Side-chain swaps in a nanobody designed against SlyD

The target was the FKBP-type peptidyl-prolyl cis-trans isomerase SlyD from Prevotellaceae: MDKNTHKLIVVSYELYSVENGEEIFVEKTDEQKPLQFYTGCDMALPAFEKAVKELNTDSEFDFNLSPEEAYGEFNPESVLDLDKTIFSHQGVFDEANVFVDAMLPLQNEKGDRFIGRVLEISDDKVKIDLNHPMAGKTLHFKGRIMENREATEEEVNDFLESMRSHHCGGGCHGGCGGGDSQGNCGCGNNDEGCGCGSGCHS

The starting nanobody, numbered sequentially rather than by an antibody scheme, was: EVQLVESGGGVVQPGGSLRLSCVASRILLGVDSMAWYRQTPGNQRDWLATITFRDILDYADSVKGRFTVSRDNAKNTVYLQMNSLRPEDTALYYCRDEFWQYWGQGTLVTVSS

Predicted starting complex, target first:
Amino acid sequence: MDKNTHKLIVVSYELYSVENGEEIFVEKTDEQKPLQFYTGCDMALPAFEKAVKELNTDSEFDFNLSPEEAYGEFNPESVLDLDKTIFSHQGVFDEANVFVDAMLPLQNEKGDRFIGRVLEISDDKVKIDLNHPMAGKTLHFKGRIMENREATEEEVNDFLESMRSHHCGGGCHGGCGGGDSQGNCGCGNNDEGCGCGSGCHS
Amino acid sequence: EVQLVESGGGVVQPGGSLRLSCVASRILLGVDSMAWYRQTPGNQRDWLATITFRDILDYADSVKGRFTVSRDNAKNTVYLQMNSLRPEDTALYYCRDEFWQYWGQGTLVTVSS
Repeated sequence: MDKNTHKLIVVSYELYSVENGEEIFVEKTDEQKPLQFYTGCDMALPAFEKAVKELNTDSEFDFNLSPEEAYGEFNPESVLDLDKTIFSHQGVFDEANVFVDAMLPLQNEKGDRFIGRVLEISDDKVKIDLNHPMAGKTLHFKGRIMENREATEEEVNDFLESMRSHHCGGGCHGGCGGGDSQGNCGCGNNDEGCGCGSGCHS
Repeated sequence: EVQLVESGGGVVQPGGSLRLSCVASRILLGVDSMAWYRQTPGNQRDWLATITFRDILDYADSVKGRFTVSRDNAKNTVYLQMNSLRPEDTALYYCRDEFWQYWGQGTLVTVSS
């Protein structure tokens, strides 16, 4: 069975990326919809969970996560210089959709789709970044712990059951999906039925 | 080590509705972009909809007006609301992290007359 105590963490935060010594706003939690997760269930970004899981309710926090702790290093090989004609129709460049900082859907000849960000447009090339938007960036979190408490076994089990929903399609499948053993994070105790929508949903 | 878990599939009559969910693990959804795809046997996966972390939405023509993608960052969950379902919507539905190119395991939707 579960050998770790799970906590329910409810946090509000503002997130900035640190770029060239300047902080750039990325996103913030809605005041009415704070981020919530159970510790030890692989829900949140691991380094974020580690940073907040021991902070008491009503504590404020202000910390950075390095790229290694967050979304990894920037990969220069994921920056492509694409011919401007790719973004042109009959010799006319698509200025309406292709501009610096635009997020473009791209597709290779095999049909694989990607999202790229336009970094630069020159006379004959468009420089496209396929990295995760936060790759290579230090992330600065400022916020407050709204709740940190032990989760009940019922809460965690209900959440984990909701994650087994690919087994709820009418099958009498008694185990956790994908597990090679019983009792991992994905499954609770004996399941008397396939209950969808219970647990950690709001 | 991103994991994506789809749910909400099932059997529904033509004209009906379903809401699919995709719970994302080990990321902050507020800085990611997610997409929904579907696949019928013997075919490649077809893109349906994308929602970016800047709330830019894009839809395939085949589902525009019937399907709506949304997200709940508080729960690290992306949704696909499917309305006016047709038998040709029968497929295995996947969510995908567009920056990391990870796939979920899929959830089956059957629309039968």

All structures and effects on binding described here were computed, not measured in a laboratory.

The Leu28Met mutant was assessed first, and its predicted binding was weaker than that of the starting design, which remained the running best. In CDR1, Leu28 had rested against target Leu45 and Phe141, with a backbone hydrogen bond to target Tyr71. Methionine found no stable partner, and the binder shifted, losing hydrogen bonds to target Asp42 and Met43. Hydrophobicity alone was apparently not enough for this pocket.

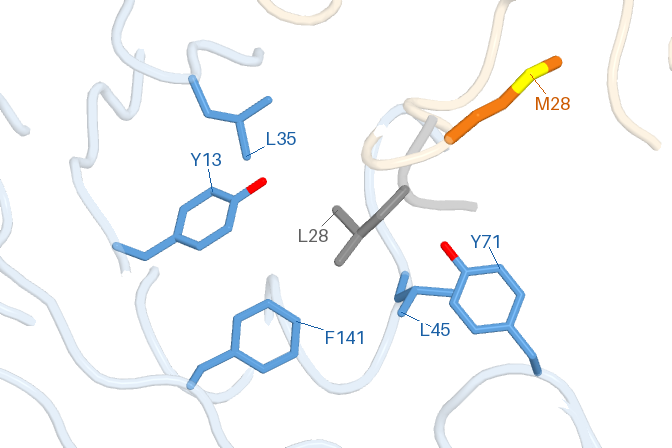
Leu28Met near target Leu45, Tyr71 and Phe141, with the old side chain in gray, the new one in orange and target residues in blue. In every panel, a dashed line is a polar contact in that particular model; a bond that most other predictions lack is treated as absent in the text.

Gly30His registered as a large loss for predicted binding. This CDR1 glycine had only grazed target Glu27. Histidine lay against that residue, but the binder moved and its Phe99 lost contact with target Met103. The loop may have needed the small size or backbone freedom of glycine.

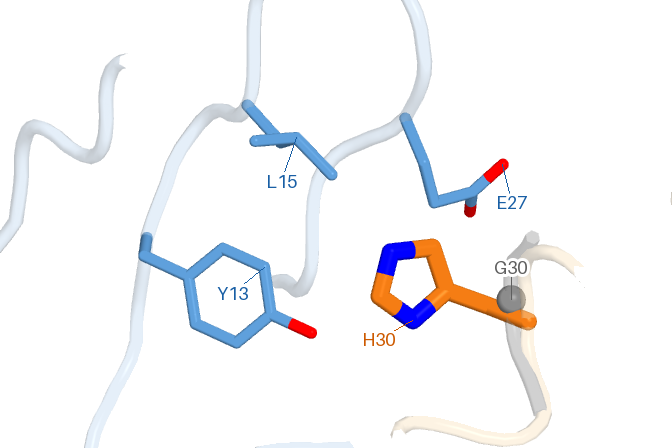
Gly30His beside target Tyr13, Leu15 and Glu27.

Carrying Leu28His/Arg54Tyr/Glu98Leu, the binder formed a stronger predicted interaction and became the running best. His28 kept the leucine's contacts, added packing against target Ala44 and Phe48, and hydrogen-bonded to target Tyr13 and the Leu45 backbone. Its ring plausibly suited a hydrophobic pocket that also held polar groups. In CDR2, Tyr54 exchanged the arginine's salt bridge with target Asp101 for contact with target Met103. In CDR3, Leu98 retained contact with target Ile115 and added target Arg113. Nearby, binder Arg96 gained a salt bridge with target Asp112, while binder Gln101 replaced it in bonding to the target Arg113 backbone. No single swap could be credited with the gain.

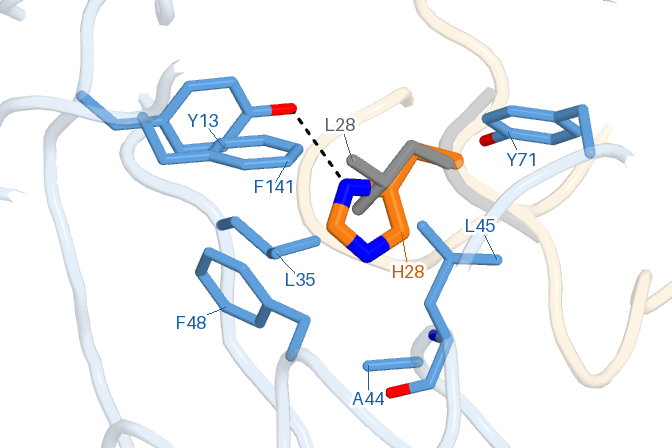
Leu28His among target Tyr13, Ala44, Leu45, Phe48, Tyr71 and Phe141.

When His28Met/Phe99Ser/Trp100Tyr was assessed, its computed binding was far weaker than that of the running best. No reliable complex emerged, so new contacts could not be read. The swaps removed the histidine from its pocket and changed the CDR3 aromatics that had covered target Tyr71, Ile115, His132 and Pro133. Any of these changes could have contributed.

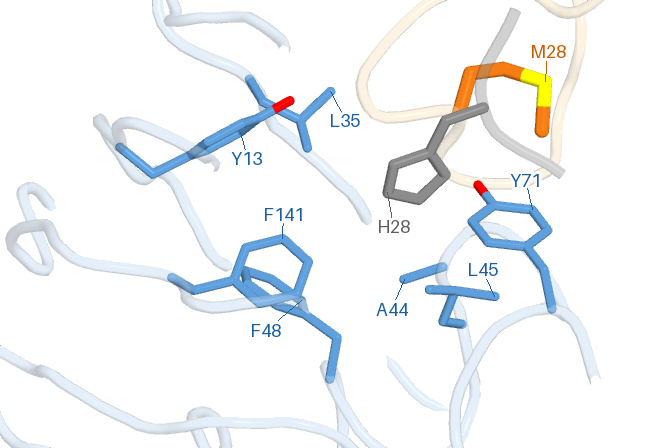
His28Met with target Tyr13, Leu45, Phe48 and Phe141.

His28Ile alone amounted to a large loss for modelled binding, and the binder could not be placed with confidence. Isoleucine could not supply the histidine's side-chain hydrogen bonds to target Tyr13 and the Leu45 backbone. Because leucine had occupied the pocket without them, isoleucine's branching close to the backbone may also have fitted poorly.

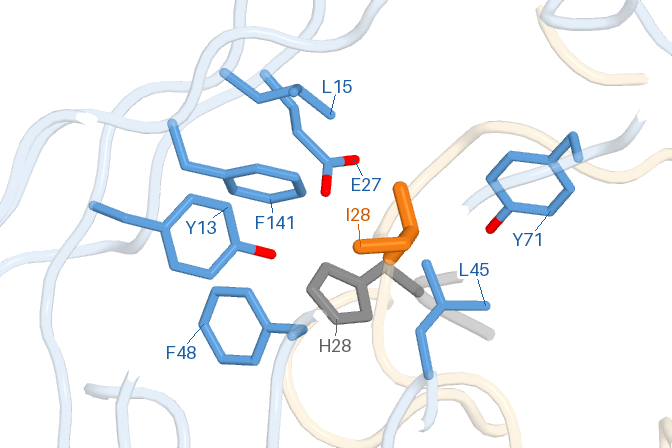
His28Ile near target Tyr13, Leu45, Phe48, Tyr71 and Phe141.

With Trp100Phe, the binder was predicted to bind more strongly than the running best, and the swap was carried forward. Phenylalanine lay against target Tyr71 and His132, just as tryptophan had. Elsewhere, binder His28 gained packing against target Tyr13, and binder Arg96 lost packing against target Asp112 while keeping its salt bridge. The smaller ring may have settled more easily, although its unchanged partners offered no clear explanation.

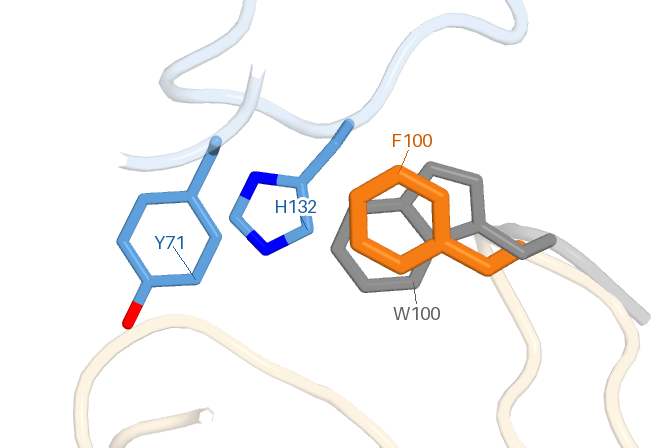
Trp100Phe beside target Tyr71 and His132.

For the Gln101Asn mutant, predicted binding was far weaker than that of the running best. The CDR3 glutamine had hydrogen-bonded to the backbone of target Arg113 and leaned on target Phe114. Asparagine, with the same amide on a shorter chain, held neither contact, suggesting that reach mattered. Binder Arg96 also traded its salt bridge with target Asp112 for a bond to the target Arg113 backbone.

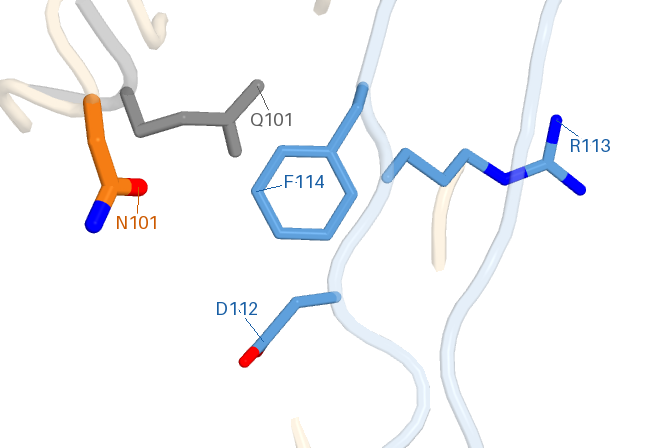
Gln101Asn alongside target Asp112, Arg113 and Phe114.

Arg26Tyr came out as a large loss for computed binding and gave no dependable structure. This CDR1 arginine had formed a salt bridge with target Asp42 and packed against it and target Pro46, while its backbone paired with those of target Asp42 and Met43. Tyrosine could in principle keep the backbone bonds, so the lost charge or the rigid ring was the likelier cause.

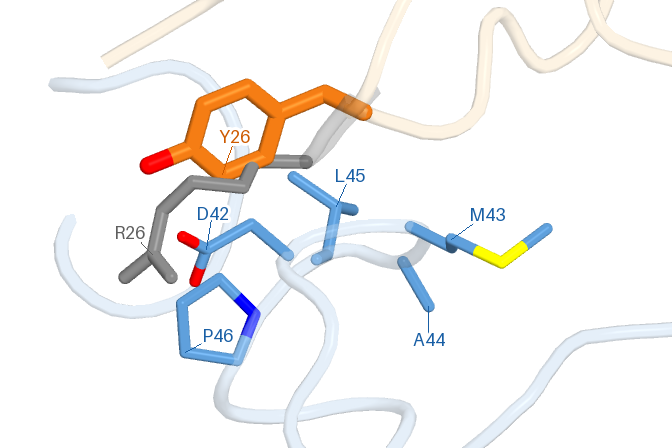
Arg26Tyr next to target Asp42, Met43 and Pro46.

Carrying Asp32Tyr, the binder formed a far weaker predicted interaction than the running best, and its position became uncertain. The CDR1 aspartate had only brushed target His132, so lost contacts did not explain the result. A bulky ring may have crowded the interface or altered the loop.

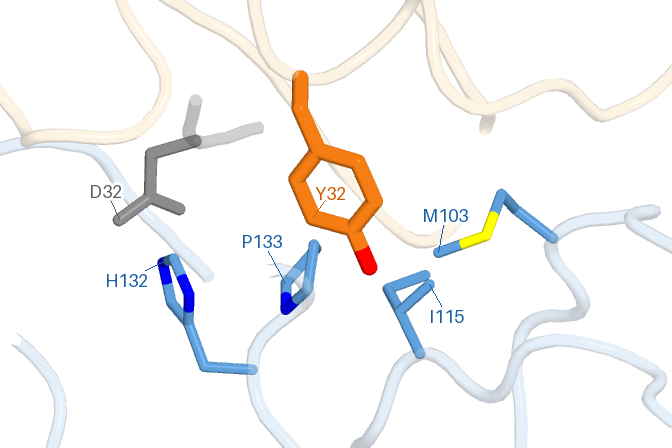
Asp32Tyr with target Met103, Ile115, His132 and Pro133.

The Gly30Lys/Asp32Ser/Phe100Ser mutant was assessed next, and its modelled binding fell far below that of the running best. It yielded no trustworthy complex. Serine at binder position 100 removed the ring that had met target Tyr71 and His132, whereas the replaced CDR1 residues had made only marginal contact with target Glu27 and His132. Lost aromatic packing and a disturbed loop were both possible causes.

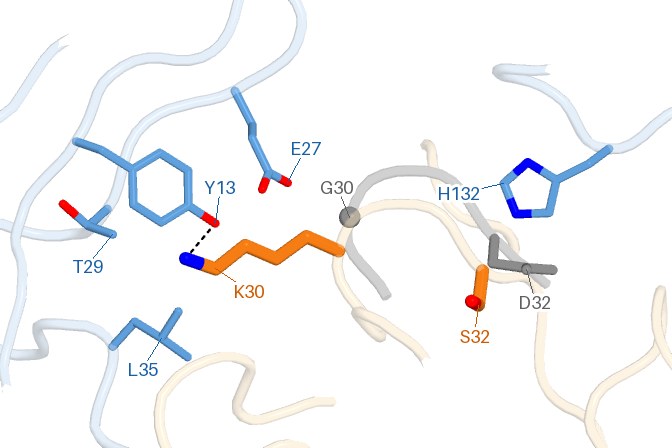
Gly30Lys/Asp32Ser near target Tyr13, Glu27 and His132.

His28Ile/Phe99Trp/Phe100Trp represented a large loss for predicted binding, with no well-defined arrangement of the two proteins. It removed the histidine's bonds to target Tyr13 and Leu45 and enlarged both CDR3 rings beside target His132. His28Ile alone had already been very costly and might have sufficed here.

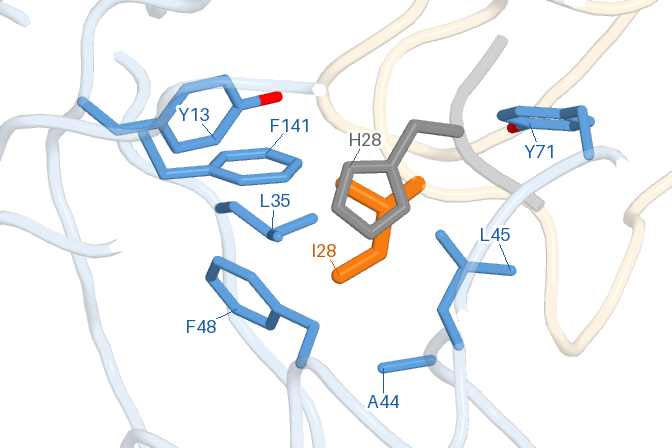
His28Ile among target Tyr13, Ala44, Leu45, Phe48 and Phe141.

With Gly30Ser/Ser33Tyr/Leu98Phe, the computed interaction was far weaker than that of the running best, and no new contacts could be assigned reliably. Binder Leu98 had sat against target Arg113 and Ile115, while binder Gly30 and Ser33 had skimmed target Glu27 and Ile115, respectively. Two new rings near Ile115 may have overcrowded that strand, although the loss of glycine could also have mattered.

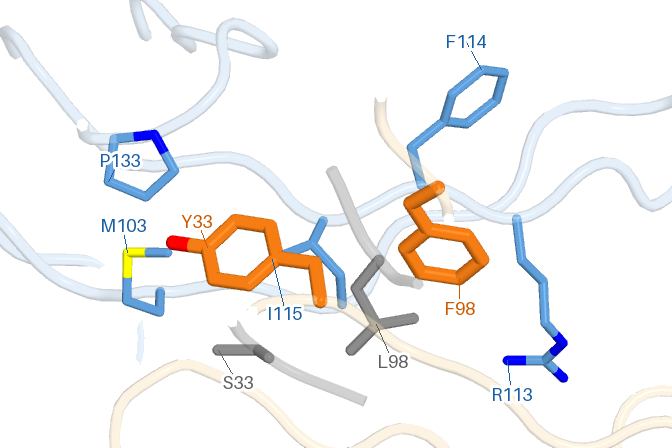
Ser33Tyr/Leu98Phe beside target Met103, Arg113, Phe114 and Ile115.

When Tyr54Lys/Asp58Lys/Leu98Gln was assessed, its predicted binding was far weaker than that of the running best. Lys54 lost the tyrosine's contact with target Met103, and Gln98 kept target Ile115 but lost target Arg113. Binder position 58 exchanged a glancing contact with target Arg113 for one with target Pro105. The binder shifted, and its Thr52 parted from target Ile115. The more polar side chains at 54 and 98 probably suited this nonpolar patch less well, but the effects could not be separated.

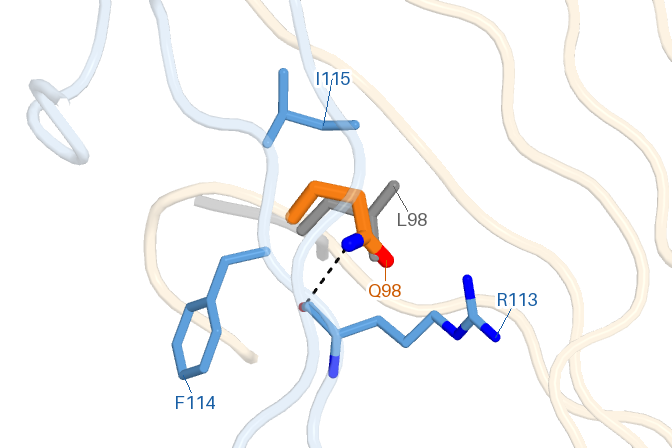
Leu98Gln alongside target Arg113, Phe114 and Ile115.

Tyr54Thr/Leu98Tyr/Phe100Trp proved a large loss for modelled binding and left the binding mode unresolved. It shortened the side chain that had reached target Met103, put a larger ring where leucine had met target Arg113 and Ile115, and restored the less favored tryptophan. Both mutants with an aromatic residue at binder position 98 thus fared poorly, though neither isolated that swap.

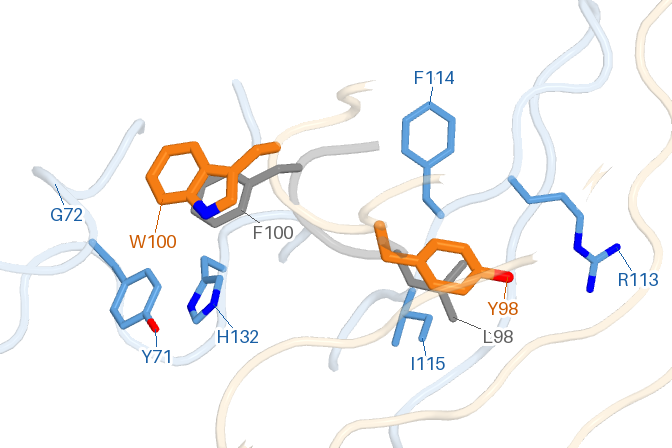
Leu98Tyr/Phe100Trp with target Tyr71, Arg113, Ile115 and His132.

Carrying Gln101Gly, the binder formed a weaker predicted interaction than the running best. The glutamine's contacts with target Arg113 and Phe114 vanished, and binder Arg96 again left target Asp112 for the Arg113 backbone. The binder also moved, its Phe99 gaining target Met103 and its Thr52 losing target Ile115. This supported a need for glutamine's reach, although why glycine cost less than asparagine was unclear.

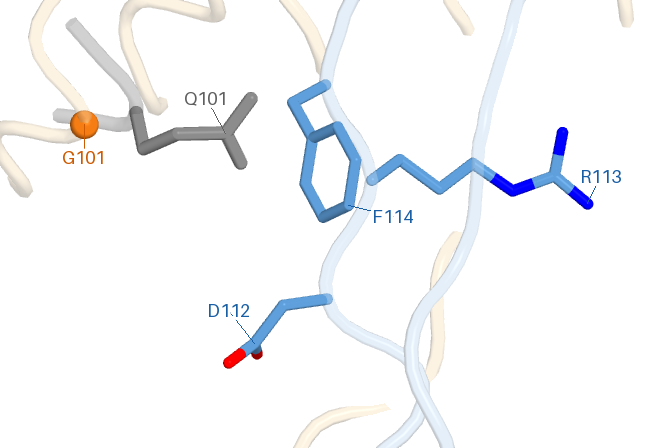
Gln101Gly near target Asp112, Arg113 and Phe114.

For the Phe99Trp mutant, computed binding was weaker than that of the running best. Tryptophan kept the phenylalanine's contacts with target Ile115, His132 and Pro133, added target Asn131, and hydrogen-bonded to the Ile115 and Asn131 backbones. However, binder Thr52 and Phe53 lost their contacts with target Ile115 and Met103, respectively. The larger ring seemed to make its local gains at the expense of CDR2.

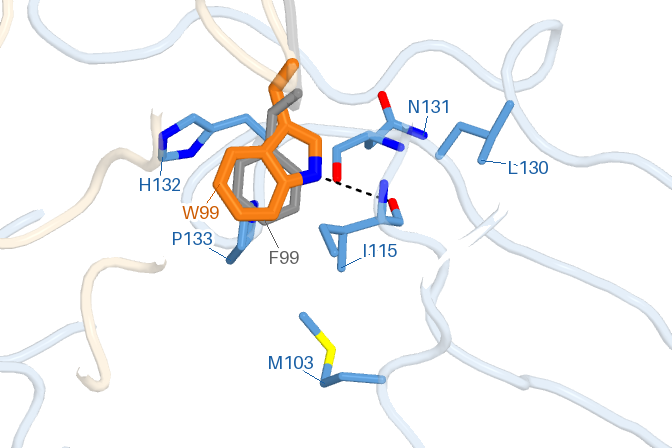
Phe99Trp among target Met103, Ile115, Asn131, His132 and Pro133.

His28Arg/Tyr54Asn/Phe99Tyr registered as a large loss for predicted binding. Arg28 kept hydrogen bonds to target Tyr13 and Tyr71, touched target Leu35 and formed a salt bridge with target Glu27, but gave up the histidine's packing in the pocket. Asn54 lost target Met103, whereas Tyr99 retained the phenylalanine's partners. The binder shifted, and its framework lost hydrogen bonds to target Gln36, Asp42 and Arg113. The new salt bridge apparently could not offset these combined losses.

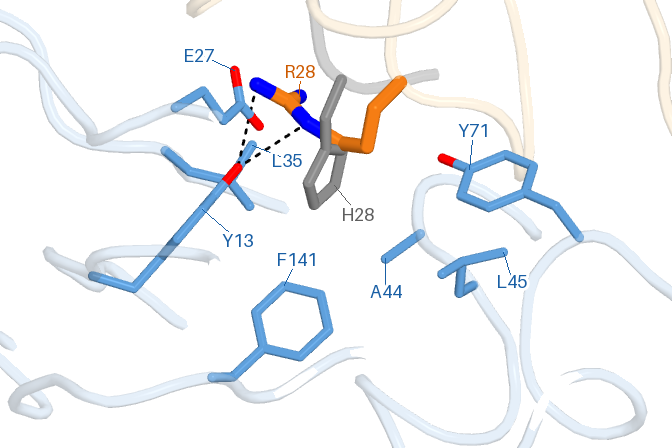
His28Arg with target Tyr13, Glu27, Leu35, Leu45 and Tyr71.

The best design overall carried Leu28His/Arg54Tyr/Glu98Leu/Trp100Phe, had a confidently modelled interface, and was predicted to bind far better than the start: EVQLVESGGGVVQPGGSLRLSCVASRIHLGVDSMAWYRQTPGNQRDWLATITFYDILDYADSVKGRFTVSRDNAKNTVYLQMNSLRPEDTALYYCRDLFFQYWGQGTLVTVSS

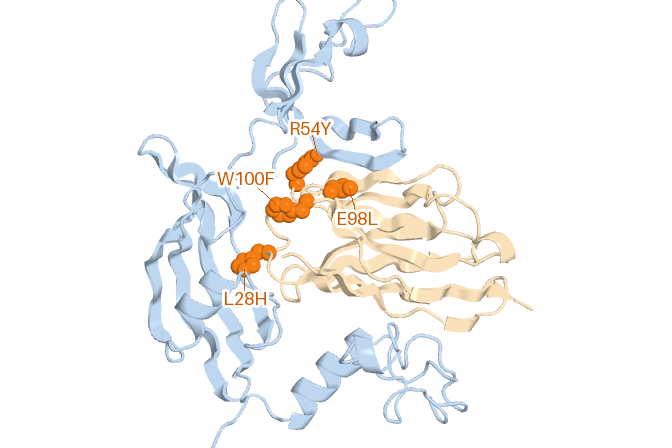
The whole final complex, with the target in pale blue, the binder in pale orange and side chains that differ from the start as orange spheres.

The predictions favored a binder anchored through CDR1 and CDR3. In CDR1, they preferred histidine at 28, combining packing and hydrogen bonds in the pocket lined by target Tyr13, Leu45, Phe48 and Phe141, and arginine at 26, opposite target Asp42. In CDR3, they preferred phenylalanine at 99 and 100, around target His132, and glutamine at 101, long enough to reach the target Arg113 backbone. Binder Tyr54 and Leu98 supplied packing against target Met103 and Ile115, although they were tested only in combinations. The predictions disfavored methionine or isoleucine at binder position 28, tyrosine at 26, bulky rings at 30 and 32, tryptophan at 99 or 100, and shorter side chains at 101. They also argued against adding local contacts at the cost of established ones elsewhere in the interface.